# Designing a nanobody against a YorD domain-containing protein

The target is a bacteriophage SP-beta YorD domain-containing protein from Schleiferilactobacillus.

Target sequence: MAETKYIQVFRTFDAQQTDGTFYAVTFFPEGLKLDWPYTAVPIPAELKGKVVKYDWDQLQWVDTQVDPIQSQITNLITKLNTTDGKAVAADGKAVTAGAKADDATTQALSAQQALLELSDLVLSKDTTGGAK

Starting nanobody (the binder), numbered sequentially: EVQLLESGGGLVQPGGSLRLSCAASGRTISDATLAWFRQAPGKERELVSEIPPDEPPLYADSVKGRFTISRDNSKNTLYLQMNSLKPEDTAVYYCNAIVLLNPLSPVYWGQGTLVTVSS

Modelled complex:
């Protein structure tokens, strides 16, 4: 397998996202041709504390003039709704197999540090060998 | 573990059509931004098209009007309909998924499928 170095990339949005921002942070392998809507241009330090978006006409980050408190409230509402969704999904988990938990457990068990995890997962009422 | 598996590549004449599929497994991808990238020989890998979960798709200028991206969340699958194919569309096409999360958005890539457009 070829080694791949990743760089931080912003997926830019023209409209405010549900977390109150105008971007998402992700990582792409080096060597991609980055073009709209992706930029590796860092947010300037002088815009710290501002709600910013990337202006593709100017090719730079700009202050949106959105109130940072409004942005924080939007983000908190998003997190609250996500938490409520997880609670609903947990209630339905007895019907659906725990495939997502099995993926996380499998990764953790490959490390020899799964002793406590094994005592909780394997020895629980869960006699069905992982996800069932 | 999330896996993306592309299919549908092949050899086609100029002006022809192909439909690529990317089947995802390991999780549902209904909340993911899905995309196709391509890498022509000797070129950098570039975005072809992207479809966010709740927004209209976007296309590179070079493929607008010829390619159509779509997703079927019930089948956990991403598609790319490629019409009016040109020799310059020859590339390995990669499926990409980004789960937009704060503070970090995980990214997943397929192994690619080859499309050759040649007389």
């Amino acid at each position: 397998m070829a080694e791949t170095k990743y760089i931080q990339v912003f997926r830019t949005f023209d409209a405010q996202q549900t977390d109150g921002t105008f971007y998402a942070v992700t990582f792409f392998p080096e060597g991609l041709k980055l073009d709209w809507p992706y930029t590796a241009v860092p947010i300037p330090a002088e815009l710290k504390g501002k709600v910013v978006k990337y202006d593709w006409d100017q090719l730079q980050w700009v202050d949106t003039q959105v109130d940072p408190i409004q942005s924080q409230i939007t983000n908190l509402i998003t997190k609250l709704n996500t938490t409520d969704g997880k609670a609903v999904a947990a209630d339905g988990k007895a019907v659906t197999a725990g495939a997502k938990a099995d993926d996380a457990t499998t990764q953790a068990l490959s490390a020899q540090q799964a002793l406590l995890e094994l005592s909780d997962l394997v020895l629980s009422k869960d006699t069905t060998g992982g996800a069932k | 573990e999330v896996q993306l598996l592309e299919s549908g590549g092949g050899l086609v004449q100029p002006g022809g059509s192909l439909r690529l599929s990317c089947a995802a497994s390991g999780r549902t991808i209904s909340d993911a931004t899905l995309a196709w990238f391509r890498q022509a020989p000797g070129k950098e890998r570039e975005l072809v098209s992207e479809i966010p979960p709740d927004e209209p798709p976007l296309y590179a200028d070079s493929v607008k009007g010829r390619f159509t991206i779509s997703r079927d969340n019930s089948k956990n699958t991403l598609y790319l309909q490629m019409n009016s194919l040109k020799p310059e569309d020859t590339a390995v096409y990669y499926c990409n998924a980004i789960v937009l999360l704060n503070p970090l958005s995980p990214v997943y890539w397929g192994q690619g499928t080859l499309v050759t457009v040649s007389s």

All structures and effects on binding described here are computational predictions, not measurements.

## CDR3 and CDR2 at the target's strands and loops

Say we engineer S105M into the starting binder. Gain, loss, or no real change in binding?

Prediction: Loss. In CDR3, Ser105 hydrogen-bonds to the target's strand at Val25 and Thr26, largely through its backbone. The methionine candidate cannot be placed reliably, perhaps because a longer side chain crowds this close approach. The starting binder remains the parent, meaning the best design so far.

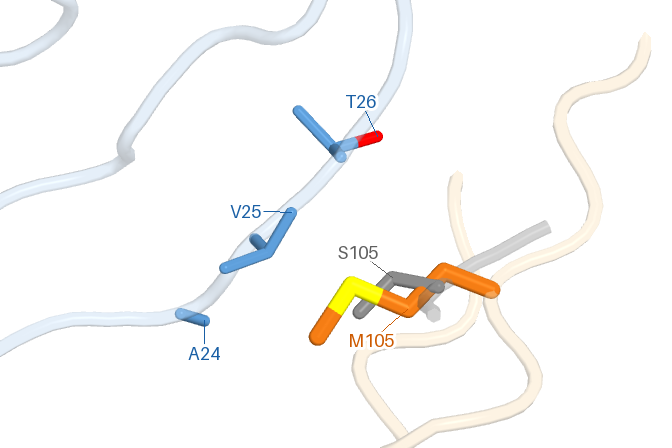
S105M overlaid on the parent's pose near target Ala24, Val25 and Thr26, with the old side chain gray, the new one orange and target residues blue. These views use one predicted model apiece and draw its polar contacts as dashes; a bond that most other predictions lack is treated as absent in the text.

Does L58F+V107A weaken or strengthen the binder's grip?

Prediction: Strengthens it greatly. In CDR2, Leu58 touches target Trp36 and Pro37, whereas Phe58 rests on Trp36 alone. In CDR3, Ala107 keeps valine's contact with target Phe28 and adds a backbone hydrogen bond to Thr26. Binder Phe37 and Leu104 also gain contacts, while Ile98 and Ser105 give some up.

Aromatic packing at 58 or a closer approach at 107 could explain the gain, but neither is isolated. This candidate becomes the parent.

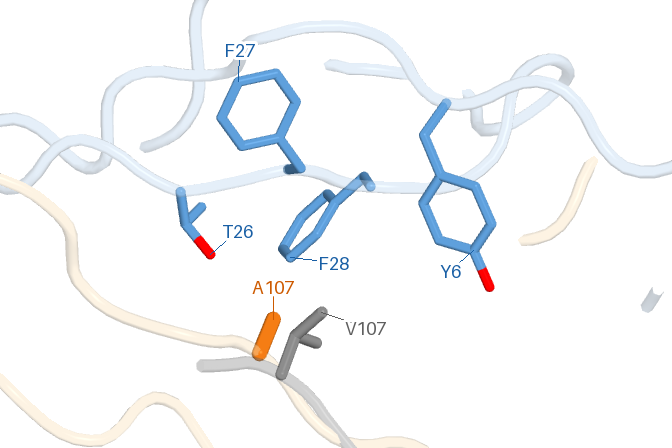
V107A beside target Tyr6, Thr26, Phe27 and Phe28.

Claim: P53L+N102T binds better than the parent. Agree or disagree?

Prediction: Agree, it binds better. Thr102 in CDR3 preserves asparagine's hydrogen bond to target Asp19 and also packs against that loop residue. Neither proline nor leucine at CDR2 position 53 makes lasting contact. Threonine is a plausible cause, though Leu53 could act through loop shape. Both changes carry forward.

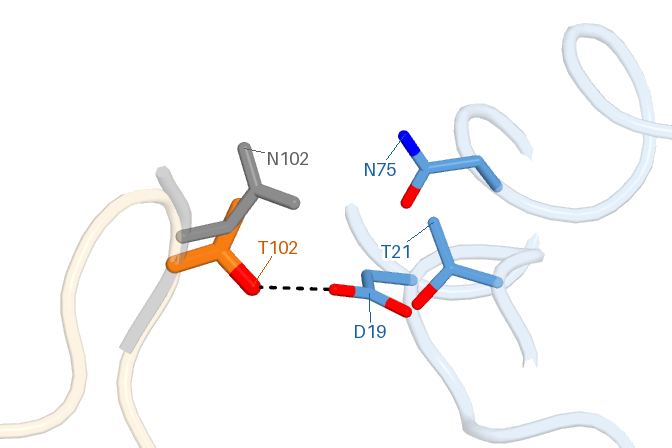
N102T beside target Asp19, Thr21 and Asn75.

Is S105F better, worse, or the same as the parent for binding?

Prediction: Much worse. The parent's Ser105 bonds through its backbone to target Val25 and Thr26, and with phenylalanine no dependable complex emerges. Any side chain leaves those backbone groups available in principle, so bulk is the likelier problem, as with methionine.

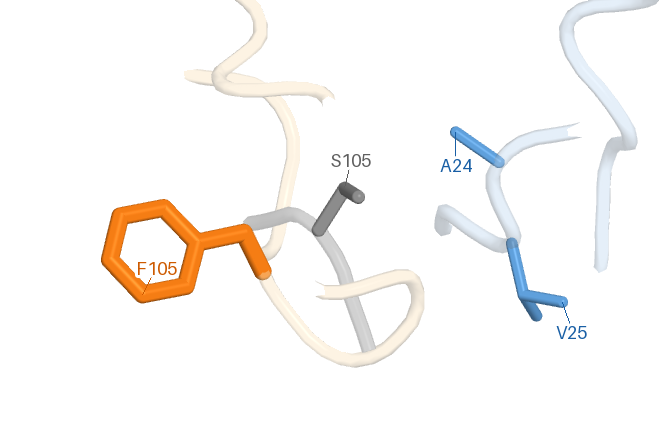
S105F overlaid on the parent's pose near target Ala24 and Val25.

Is E50W+P106S likely to harm binding?

Prediction: Yes, likely very harmful. Glu50 in CDR2 forms a salt bridge with target Arg11 and a hydrogen bond with Tyr38, while Pro106 in CDR3 only grazes Thr26. The candidate's placement is uncertain. Tryptophan cannot supply the negative charge, and serine may loosen the loop, so either change could contribute.

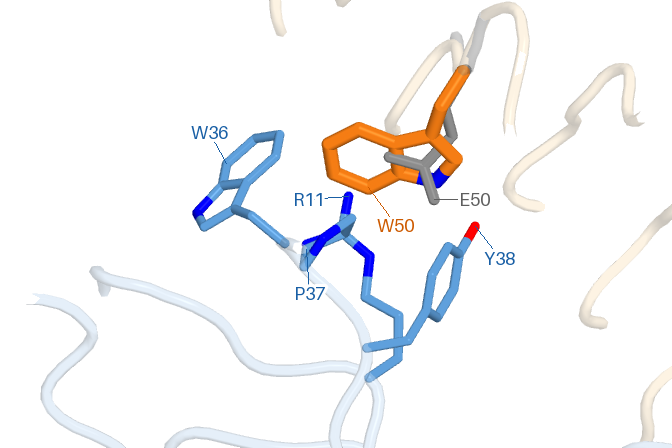
E50W overlaid on the parent's pose near target Arg11, Trp36, Pro37 and Tyr38.

Say we introduce F58S+S105F. Gain, loss, or no real change?

Prediction: A large loss, with no trustworthy binding arrangement. Serine removes the binder's ring that lies against target Trp36, and phenylalanine again occupies the position beside Val25. Because S105F is so damaging alone, this says little about Ser58.

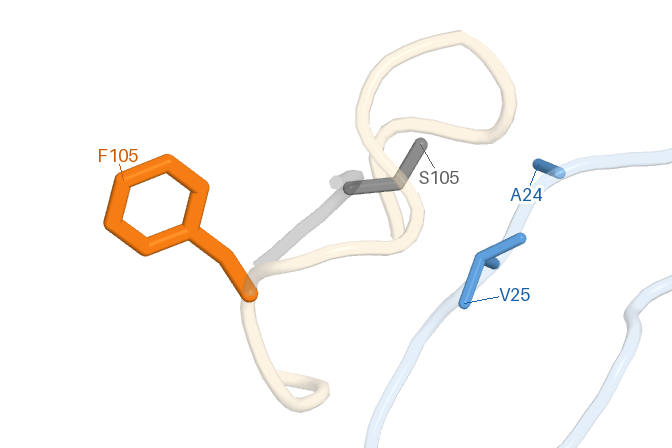
S105F overlaid on the parent's pose near target Ala24 and Val25.

## CDR3 along the target's surface

Does I98K+L100V tighten or loosen the grip?

Prediction: Loosens it sharply. In the parent, Ile98 lies against target Thr26 and Phe28, and Leu100 against Phe13. The model cannot settle on a complex for the candidate. Lysine may put a charge in a largely nonpolar patch, and valine may fall short of Phe13, but their effects cannot be separated.

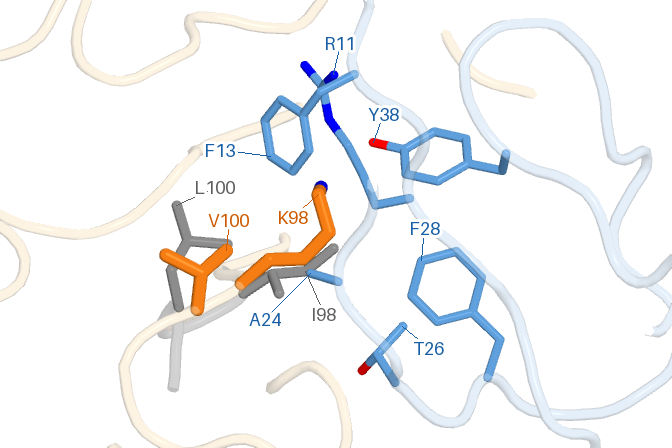
I98K+L100V overlaid on the parent's pose near target Arg11, Phe13, Thr26 and Phe28.

Claim: T102Y+A107W improves on the parent. Agree or disagree?

Prediction: Disagree; it binds far worse. Binder Tyr102 touches target Asp19 and Thr21 but lacks threonine's hydrogen bond. Binder Trp107 meets Tyr6 and Phe27 instead of Phe28, where alanine sits. The large rings find new neighbors, apparently at the expense of a better fit.

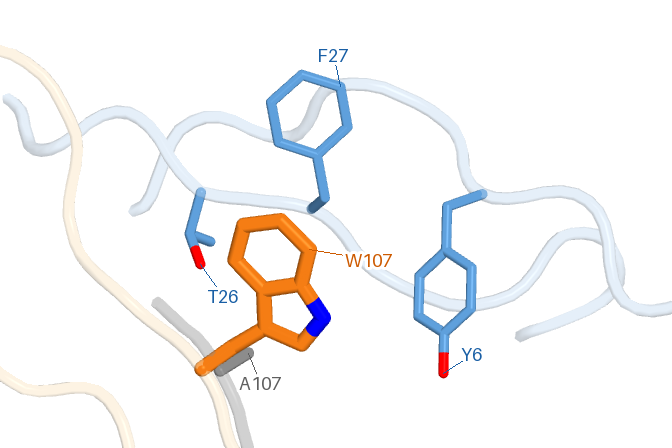
A107W near target Tyr6, Thr26 and Phe27, with the parent overlaid on the new pose.

How does T102Y+S105R compare with the parent: better, worse, or the same?

Prediction: Far worse, and its position on the target is unresolved. The changes replace small binder residues that hydrogen-bond to target Asp19, Val25 and Thr26. Arginine at 105 fits the suspected crowding there, although Tyr102 may share responsibility.

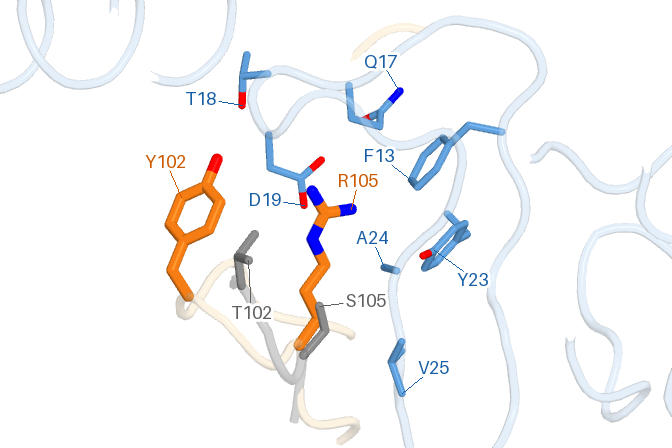
T102Y+S105R overlaid on the parent's pose near target Asp19, Tyr23, Ala24 and Val25.

Would T102M+A107K be harmful to binding?

Prediction: Yes, probably severely. No reliable complex is found. Methionine lacks the hydroxyl that binder Thr102 can offer target Asp19, and lysine puts a long, charged chain where Ala107 meets target Phe28. Either could be costly.

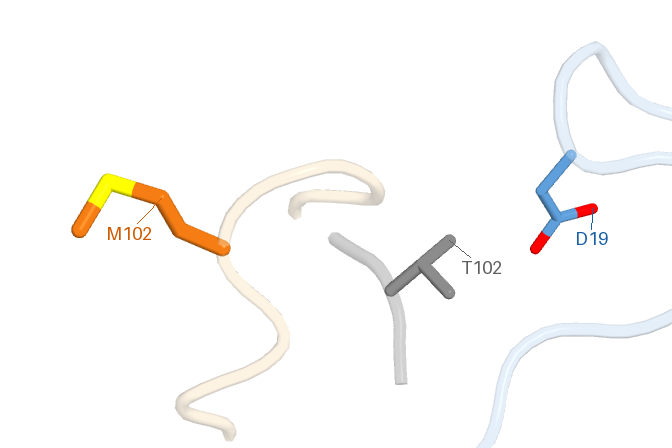
T102M overlaid on the parent's pose near target Asp19.

## The CDR loops around target Trp36 and Arg11

Say we make F58H. Gain, loss, or no real change?

Prediction: No real change. Histidine rests on target Trp36 just as phenylalanine does, suggesting that a smaller, more polar ring serves equally well. The parent keeps Phe58.

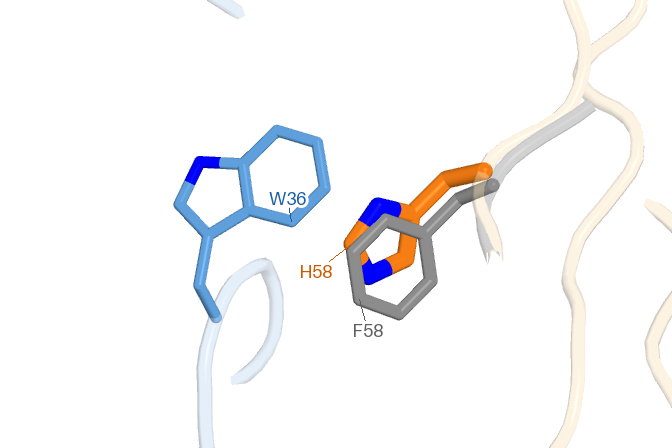
F58H beside target Trp36.

Does I98L+P103G weaken or strengthen the grip?

Prediction: Neither, it is essentially unchanged. Binder Leu98 keeps target Thr26 and trades Phe28 for Arg11. Gly103, like proline, only brushes Val25. Nearby, binder Thr102 loses its hydrogen bond to Asp19 and gains contact with Lys79 on a target helix. These exchanges seem to balance, and neither change is kept.

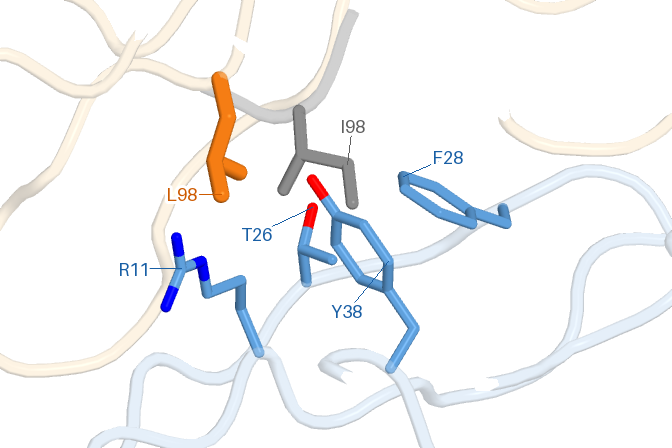
I98L beside target Arg11, Thr26, Phe28 and Tyr38.

Claim: E55D is a better binder than the parent. Agree or disagree?

Prediction: Disagree; it is about equal. Glu55 in CDR2 has only a glancing contact with target Arg11, and the shorter aspartate has no persistent one. There seems to be little to lose here, and Glu55 stays.

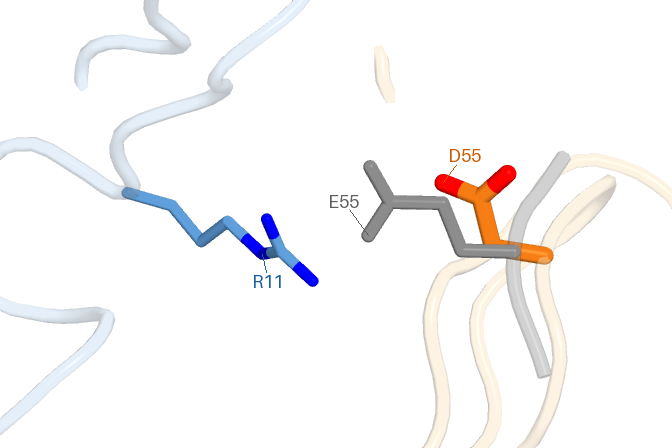
E55D near target Arg11.

Is F58D+S105D better, worse, or the same for binding?

Prediction: Much worse, with no convincing placement. Binder Asp58 replaces the ring against target Trp36, and Asp105 brings a negative charge up to the strand at Val25. Shielding either charge from water could be expensive, but neither is tested alone.

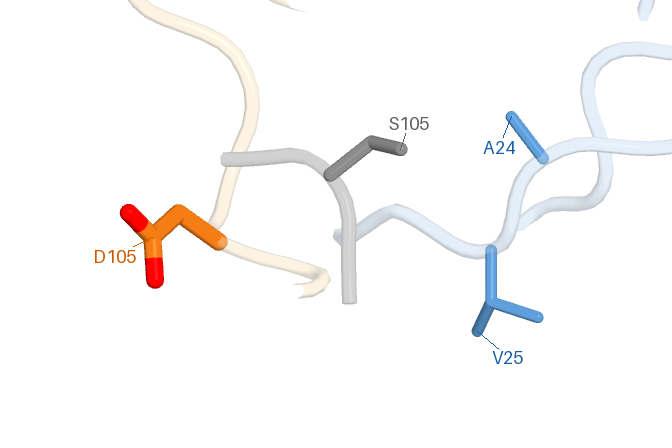
S105D overlaid on the parent's pose near target Ala24 and Val25.

Is T33I likely to hurt binding?

Prediction: No, likely beneficial. Thr33 in CDR1 scarcely reaches target Arg11, whereas isoleucine packs against both Arg11 and Phe13. Its larger nonpolar side chain probably suits arginine's hydrocarbon stem and the aromatic ring. Although binder Leu100 loses contact with Phe13, this candidate becomes the parent.

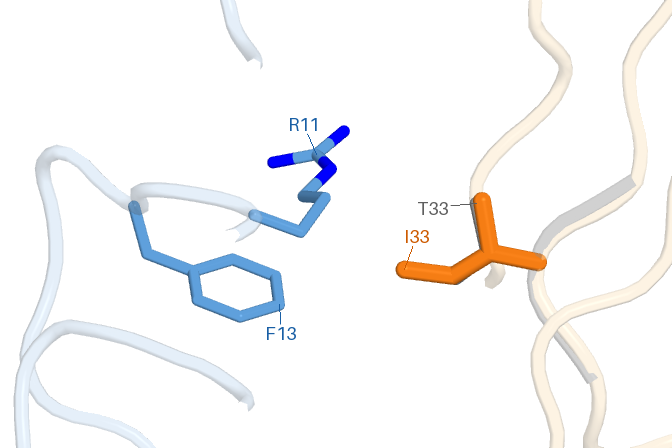
T33I beside target Arg11 and Phe13, with the parent overlaid on the new pose.

Say we engineer I98Y into the parent. Gain, loss, or no real change?

Prediction: A large loss. Binder Ile98 sits on target Phe28, while tyrosine instead meets Arg11 and Tyr38, hydrogen-bonding to the latter. Binder Leu100 regains Phe13, but Ile33 loses Arg11, Phe37 loses Tyr38, and Glu46 loses Lys33. The ring appears to displace more useful packing than its new bond repays.

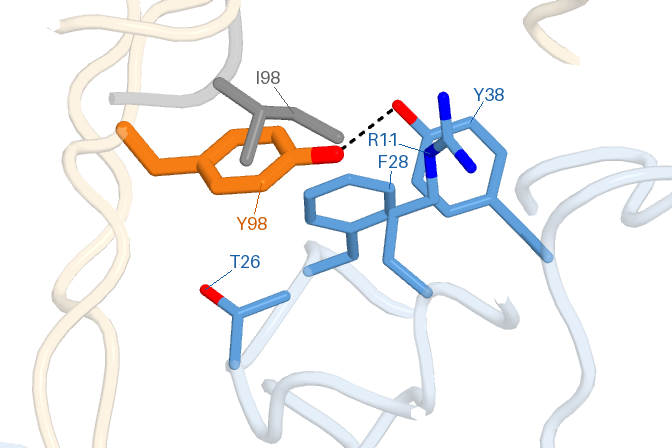
I98Y beside target Arg11, Thr26, Phe28 and Tyr38.

## What the predictions favor

The best design carries T33I+P53L+L58F+N102T+V107A. It is predicted to bind far better than the starting nanobody, with a confidently modelled interface.

Final sequence: EVQLLESGGGLVQPGGSLRLSCAASGRTISDAILAWFRQAPGKERELVSEIPLDEPPFYADSVKGRFTISRDNSKNTLYLQMNSLKPEDTAVYYCNAIVLLTPLSPAYWGQGTLVTVSS

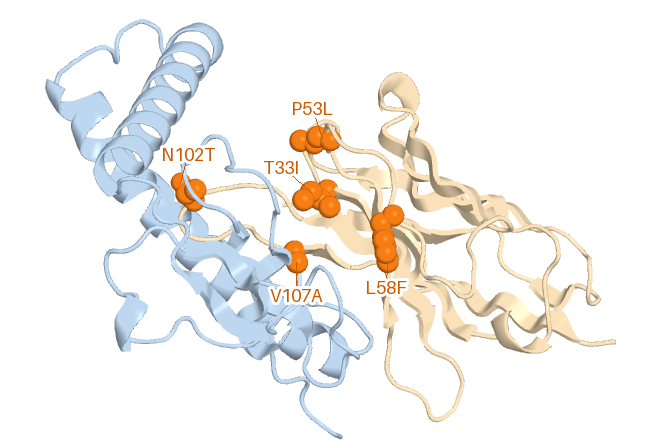
The final complex, with the target pale blue, the binder pale orange and side chains that differ from the start as orange spheres.

The predictions favor nonpolar cover for target Phe28, Pro29, Leu32 and Tyr38, shared among binder Phe37, Leu47, Ile98, Ala107 and Trp109. Binder residues 44 to 46 lie along target Leu32 and Lys33, with Arg45 bonding backbone to backbone. These framework contacts are never directly varied.

Around target Arg11, the favored binder has Glu50 for the salt bridge, Ile33 for packing that extends to Phe13, and an aliphatic residue at 98. Against target Trp36, phenylalanine and histidine at 58 do equally well.

In CDR3, the predictions favor serine at 105 for the backbone bonds to target Val25 and Thr26, alanine at 107, and a compact residue such as threonine at 102 beside Asp19. The clearest things to avoid are bulk at 105 and tyrosine at 98. Large residues at 102 or 107, lysine at 98, charge at 105 and replacing Glu50 also look unfavorable, though that evidence comes only from combined changes.